A binder for this site on a GNAT-family acetyltransferase from Oscillospiraceae faced a mixed chemical problem: acidic and basic side chains, aromatic rings and exposed loop backbone all had to be accommodated by one small protein. Every structure here was generated computationally, and every binding effect was predicted from those structures, not measured.

Target: MNSGLQIKTVHTDAELELFSPVIRRAFLTVAEEFHLTPETAPTNPAYAGVESLIAMRDRGIQLYGAWHASRPAGFVALEDAGDGLFYLERLAVLPDLRHRGYGTDLIRFAEERARQQGGRSISIGIIYENTILRSWYIQYGFQETGTKSFPHLPFTVGFLKLDLV

Starting 88-residue minibinder: MEPSESERALIRLINEYLPPPERERAIPILRKFAETPPDAPYVITRFVKAVLRLRDSPRASREDVAELLRRFISNIEYAVEFRRWSSH

The two are predicted to dock like this:
Amino acid sequence: MNSGLQIKTVHTDAELELFSPVIRRAFLTVAEEFHLTPETAPTNPAYAGVESLIAMRDRGIQLYGAWHASRPAGFVALEDAGDGLFYLERLAVLPDLRHRGYGTDLIRFAEERARQQGGRSISIGIIYENTILRSWYIQYGFQETGTKSFPHLPFTVGFLKLDLV
Amino acid sequence: MEPSESERALIRLINEYLPPPERERAIPILRKFAETPPDAPYVITRFVKAVLRLRDSPRASREDVAELLRRFISNIEYAVEFRRWSSH
């Protein structure tokens, strides 16, 4: 399947420093497409420093880094929200490494980890107008659960959920 | 500015620049955001600095500051409801 990508838990501050730029670069392409800025969308991972990952780790959010050979290439976080619900967060693949199935590999890894922990569902949110991304999640097996528009945001939020067995 | 002071500073800015119906809606959203994502204090601190920079700009109007606050409140409302962004 993906013989060139290794995915593992990242723990140390040094590892988080390696992956913080991967997340920023991955999210910046979407932020530019939807005209977000650090001032108007300060919660977007395109604008987060390593302190965000450190805070996530310290709260017990599960952080997974992906390596293409020796190069940090992708990232995903999995948050146990209780009652069998998990949130998928910060799914990132470097722009120049996209379209190689790495995003799918990261989701499969996170899904298996959630199942191993007794998970019953994984929830995500996306920019609804990103139709390619939305279709990609649906093809993987996610189901749309709703949308919401917020004042002063130039996009609609789409909610999706993957039921686990 | 220390992260623990940033929420209070932002509440003061909301009260100064937004009309009563908007501040009454915004403050509970901010408080929920401050306790929800683990990095909320850093996000709020960065945003407060950006608001103060705009306020102190010689060409900024009061409405420029109000609009920046409105966009932030909507962004964090999304984050509270949703808890994350996703990319490809």

The binder laid its fourth helix along the target's strands and loops, while the loop between its second and third helices met a target helix. Each variant was made by mutating the template, the best binder so far.

For binding to the target, asparagine in place of Phe47 with leucine in place of Glu81 was predicted to be detrimental. Position 47, in helix 3, gave up only a glancing contact with target Glu39. In helix 4, leucine lay against target Lys148 and Phe150 but could not keep glutamate's salt bridge to the lysine, a plausible cost.

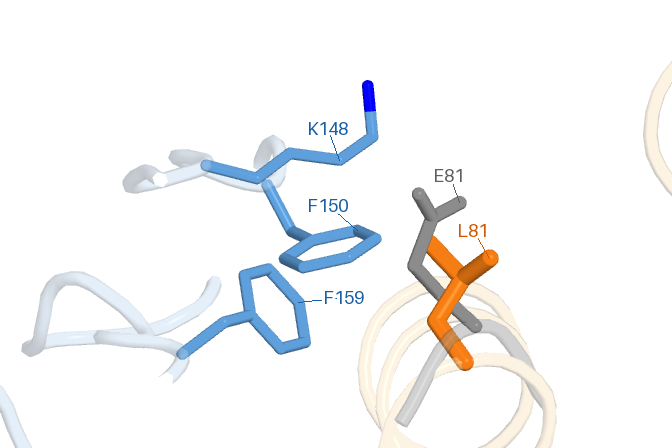
Leucine (orange) in place of Glu81 (gray), with target Lys148, Phe150 and Phe159 in blue. Here and below, any dashes link polar atoms that lie close in one sampled model; the text goes by what most predictions agree on, which may be fewer bonds.

Alanine in place of Tyr78 gave a tighter predicted binder, which became the template. This helix 4 tyrosine had touched target Phe150 and Val157; alanine kept only Phe150, and binder Asn75 lost its hydrogen bonds to target Thr43. Lost contacts do not explain a gain, though the ring may have crowded the interface.

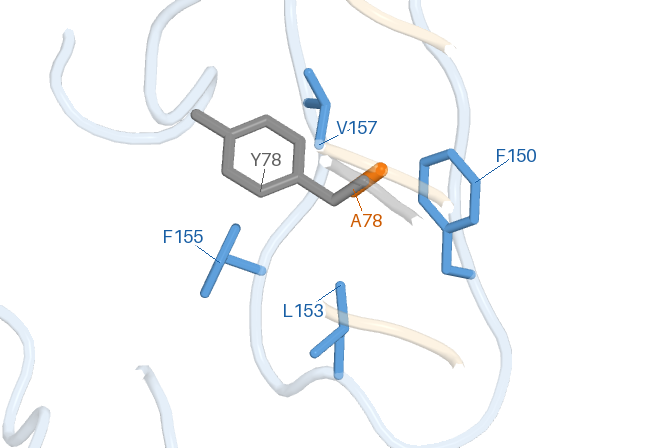
Alanine in place of Tyr78, with target Phe150, Leu153, Phe155 and Val157.

With leucine in place of both Arg46 and Glu77, the modelled association seemed to deteriorate. In helix 3, Arg46 had hydrogen-bonded to the backbone of target Pro42, whereas leucine found no lasting partner. Position 77, in helix 4, touched target Phe150 either way, so the arginine was the likelier loss.

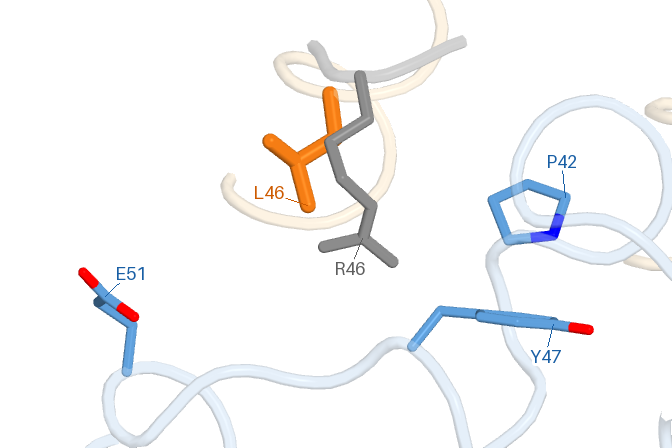
Leucine in place of Arg46, with target Pro42, Tyr47 and Glu51.

In this binder, arginine in place of Asp39 with leucine in place of Arg70 sharply reduced predicted binding. The loop aspartate had made a hydrogen bond to target Ser52 and a salt bridge to target Arg90. Arginine lost both and put a positive charge beside Arg90, probably repelling it. Position 70, in helix 4, stayed against target His152.

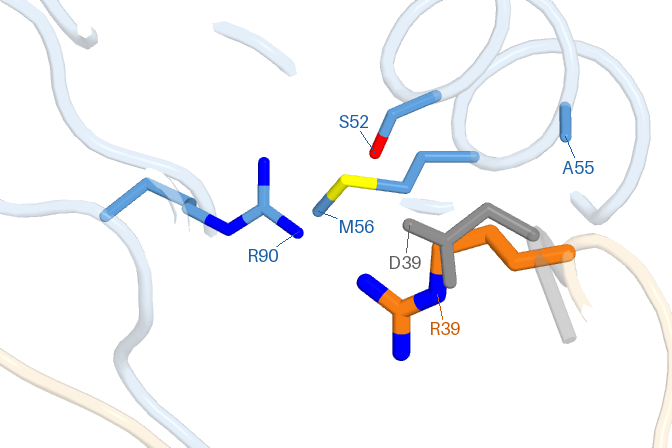
Arginine in place of Asp39, with target Ser52, Ala55, Met56 and Arg90.

The predicted binding change for glutamine in place of Pro38 with asparagine in place of Phe47 was a large decrease. The loop proline had nestled against target Ala55, Met56, Arg59 and Ile61, a largely nonpolar patch that may suit an amide poorly. The variant could not be placed reliably, so its contacts were unknown.

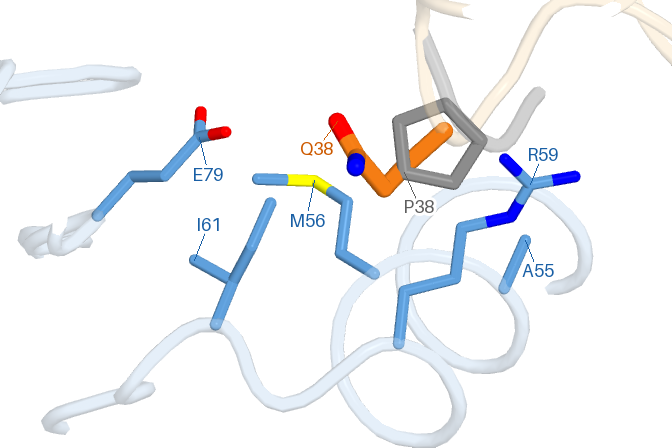
Glutamine in place of Pro38, with target Ala55, Met56, Arg59 and Ile61.

Methionine in place of Phe47 with glutamine in place of Asn75 was predicted to benefit binding, and both were carried forward. Flexible methionine settled against target Pro42, where phenylalanine had only grazed target Glu39. In helix 4, glutamine kept asparagine's hydrogen bond to the backbone of target Thr40 and added one to target Thr43, perhaps through its longer reach. Either mutation, or both, could have mattered.

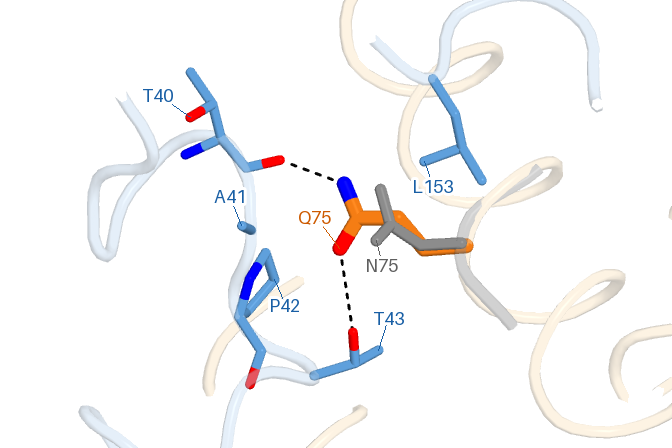
Glutamine in place of Asn75, with target Thr40, Ala41, Thr43 and Leu153.

Glutamine in place of Thr36 with tyrosine in place of Arg46 gave a much looser predicted binder than the template, with no dependable binding geometry. Thr36, in helix 2, had made a backbone hydrogen bond to target Arg59, and Arg46 had bonded to the backbone of target Pro42. Disturbing either could have been responsible.

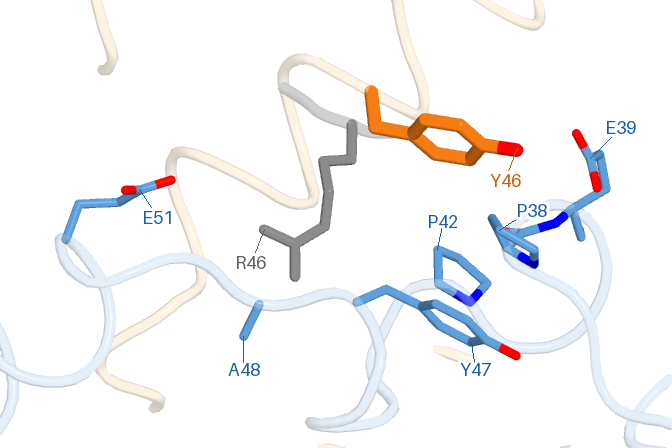
Tyrosine in place of Arg46, with target Pro42, Tyr47, Ala48 and Glu51.

With lysine in place of Tyr42 and leucine in place of Val43, the computed association seemed to deteriorate greatly. These helix 3 neighbours had rested on target Glu51 and Thr43, respectively. Lysine might look a natural partner for glutamate, but no trustworthy arrangement of the complex emerged, leaving the cause unclear.

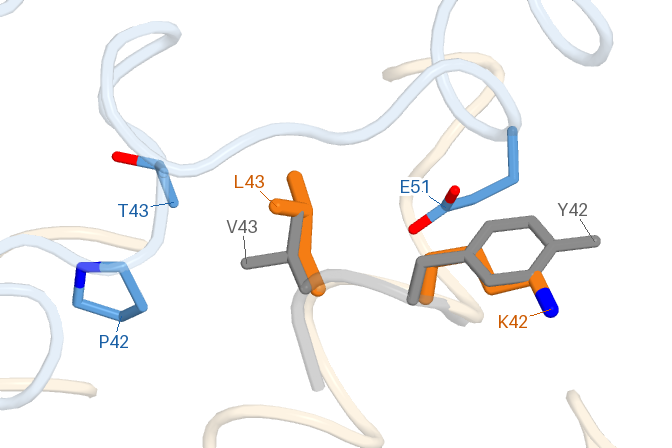
Lysine in place of Tyr42 and leucine in place of Val43, with target Pro42, Thr43 and Glu51.

Valine in place of Ala50 with arginine in place of Glu81 strongly reduced predicted binding. Valine made fuller contact from helix 3 to target Glu39, but arginine replaced the salt bridge to target Lys148 with neighbouring positive charges, and the binder shifted. Both variants lacking Glu81 had now suffered, suggesting that its charge mattered.

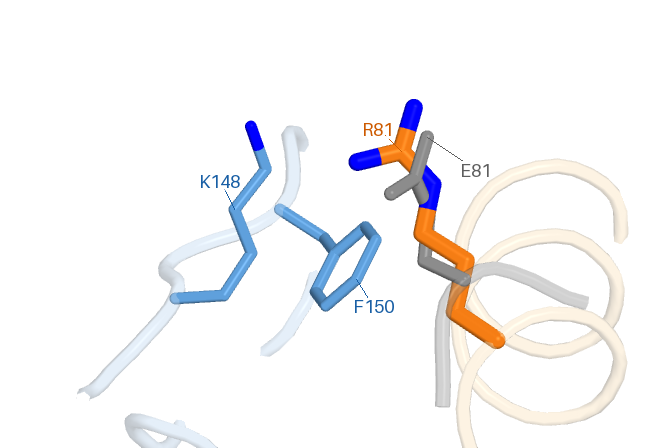
Arginine in place of Glu81, with target Lys148 and Phe150.

For phenylalanine in place of Asp39, the expected change in binding was a steep drop. The variant's position on the target was uncertain, but a phenyl ring can supply neither the hydrogen bond to target Ser52 nor the salt bridge to target Arg90. As a lone mutation, this was more direct evidence for keeping the aspartate.

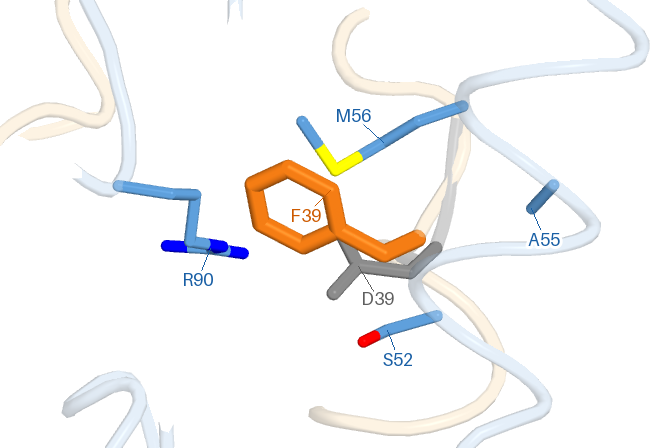
Phenylalanine in place of Asp39, with target Ser52, Ala55, Met56 and Arg90.

For predicted binding, isoleucine in place of Trp85 was roughly neutral, and the template kept its tryptophan. Near the end of helix 4, the large ring had covered target Thr145, Gly146 and Phe159. Isoleucine reached only Phe159, suggesting that the extra coverage added little.

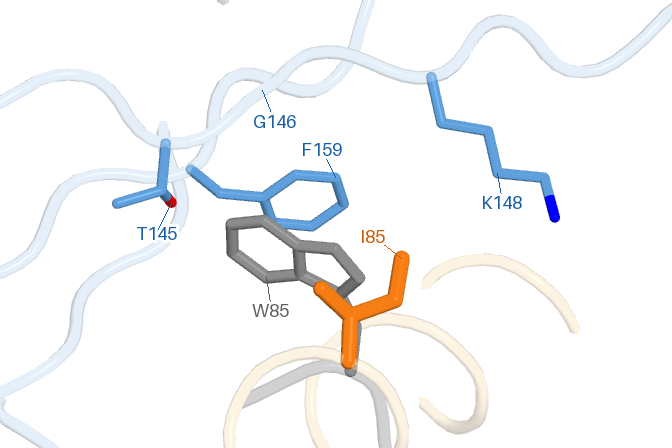
Isoleucine in place of Trp85, with target Thr145, Gly146 and Phe159.

Phenylalanine in place of Val43 with histidine in place of Arg83 produced a far looser binder in the predictions. Phenylalanine spread from target Thr43 onto Pro42 and Ala48. In helix 4, histidine still touched target Tyr87 but lost arginine's salt bridges to target Glu79 and Glu89, along with a backbone hydrogen bond to Tyr87. A shorter, mostly uncharged side chain probably suited that acidic patch poorly, although bulk at position 43 may also have hurt.

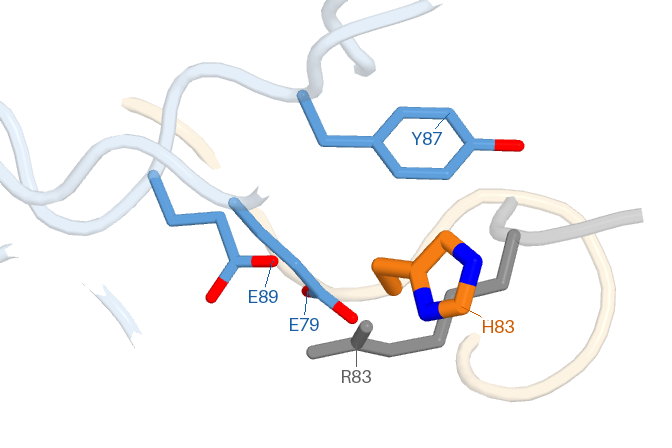
Histidine in place of Arg83, with the old binder overlaid on the new pose beside target Glu79, Tyr87 and Glu89.

With alanine in place of Pro38 and leucine in place of Arg71, the modelled association seemed to improve, and this variant became the template. Alanine retained target Ala55, Met56 and Arg59 while letting go of Ile61. In helix 4, Arg71 had touched target His152; leucine also reached target Thr40 and Leu153. Better nonpolar packing was a reasonable explanation, but neither mutation was tried alone.

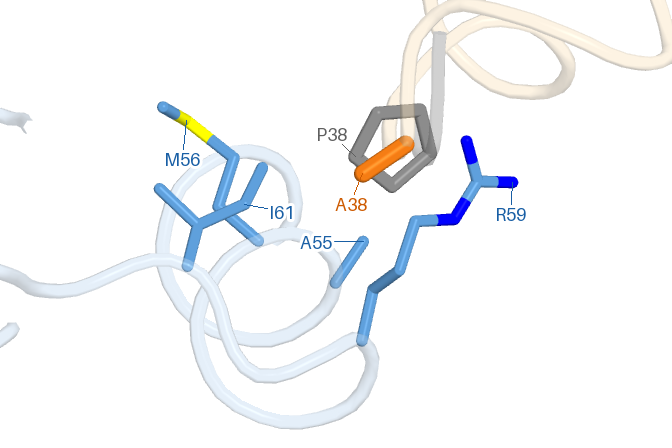
Alanine in place of Pro38, with target Ala55, Met56, Arg59 and Ile61.

In this binder, lysine in place of Arg46 with isoleucine in place of Trp85 reduced computed binding. Lysine moved the hydrogen bond from the backbone of target Pro42 to that of target Tyr47, and leaned on Pro42 instead of target Ala48. Isoleucine again kept only target Phe159, and its earlier neutrality cast suspicion on the lysine.

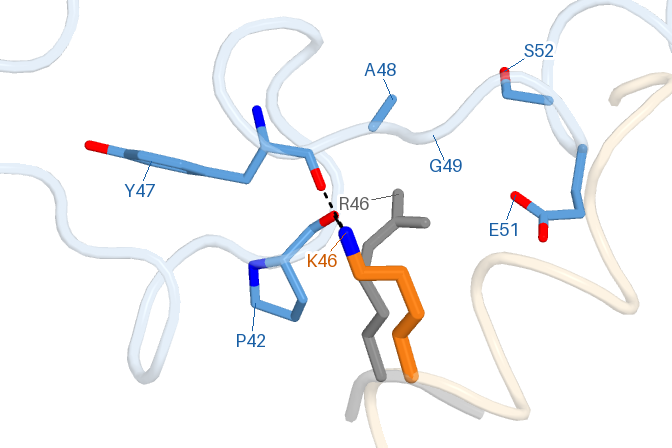
Lysine in place of Arg46, with target Pro42, Tyr47 and Ala48.

The predicted binding change for lysine in place of Arg46 alone was a large decrease. Lysine hydrogen-bonded to the backbones of target Pro42 and Tyr47 but left Ala48, while binder Thr36, Ala38 and Leu71 lost contacts with target Arg59, Ala55 and Leu153, respectively. Positive charge was apparently not enough; arginine's longer, flat-ended side chain may have helped seat the binder. The contacts did not clearly explain why lysine cost less alongside Ile85.

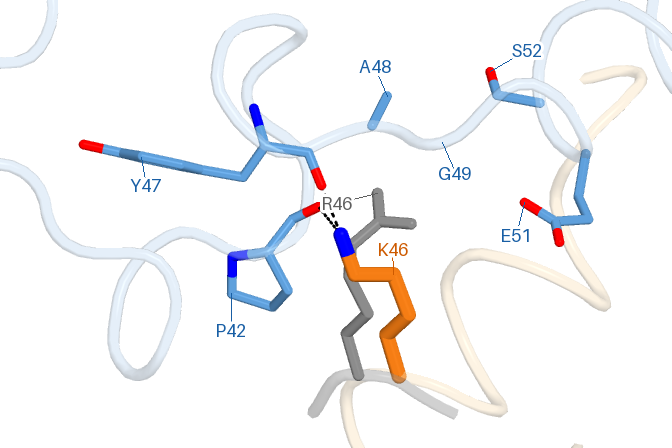
Lysine in place of Arg46, with target Pro42, Tyr47, Ala48, Gly49 and Ser52.

Isoleucine in place of Ala38 with proline in place of Arg46 was predicted to be highly detrimental to binding. Isoleucine left target Ala55 and Met56 and merely brushed Arg59, Ile61, Glu79 and Glu89. Proline lost the hydrogen bond to target Pro42 and only skimmed target Thr43. A branched side chain may have fitted the loop poorly, and proline may have distorted helix 3.

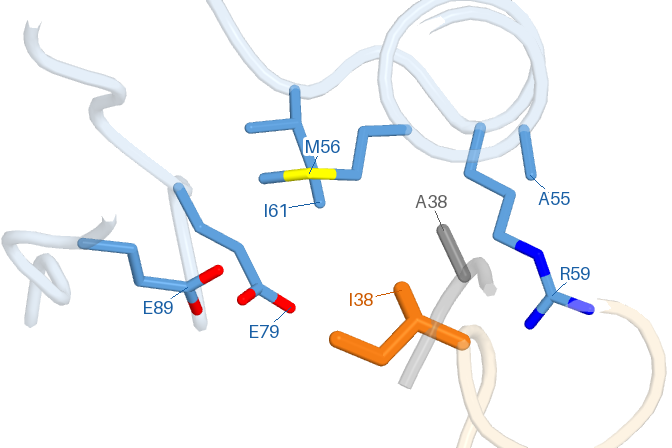
Isoleucine in place of Ala38, with target Ala55, Met56, Arg59 and Ile61.

Alanine in place of Phe82 gave a much looser predicted binder than the template. From helix 4, the ring had lain across target Tyr87, Ser123, Ile124, Gly125 and Phe159. Alanine reached only Phe159, probably leaving a gap over the strands.

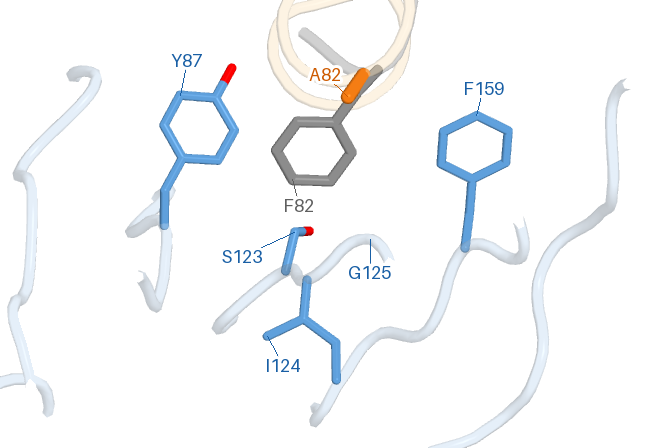
Alanine in place of Phe82, with target Tyr87, Ser123, Ile124, Gly125 and Phe159.

The best design overall carried alanine in place of Pro38 and Tyr78, methionine in place of Phe47, leucine in place of Arg71 and glutamine in place of Asn75. Its interface was confidently modelled, and its predicted binding was far better than the starting design's.

Final sequence: MEPSESERALIRLINEYLPPPERERAIPILRKFAETPADAPYVITRMVKAVLRLRDSPRASREDVAELLRLFISQIEAAVEFRRWSSH

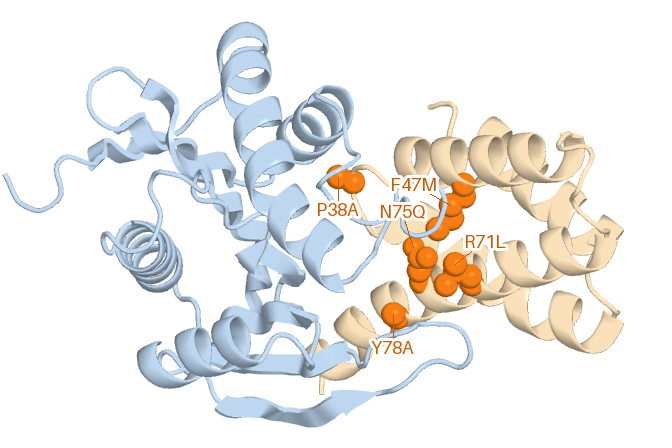
The final complex, with the target pale blue, the binder pale orange and side chains that differ from the start as orange spheres.

For this target, the predictions most directly favored three binder residues: an aspartate at 39 facing target Ser52 and Arg90, an arginine at 46 reaching the backbone of target Pro42, and a phenylalanine at 82 covering the strands. Paired mutations also pointed to complementary charges, with glutamate at 81 for target Lys148 and arginine at 83 for target Glu79 and Glu89.

Around these, the predictions preferred a small side chain at binder position 78 and tolerated isoleucine at 85. They favored methionine at 47 together with a hydrogen-bonding glutamine at 75, and a small alanine at 38 together with a nonpolar leucine at 71. They argued against placing positive charge beside target Arg90 or Lys148, trimming binder Phe82, or replacing binder Arg46 even with lysine. Larger side chains at binder positions 38 and 43 also looked worth avoiding, though those were only tried alongside other mutations.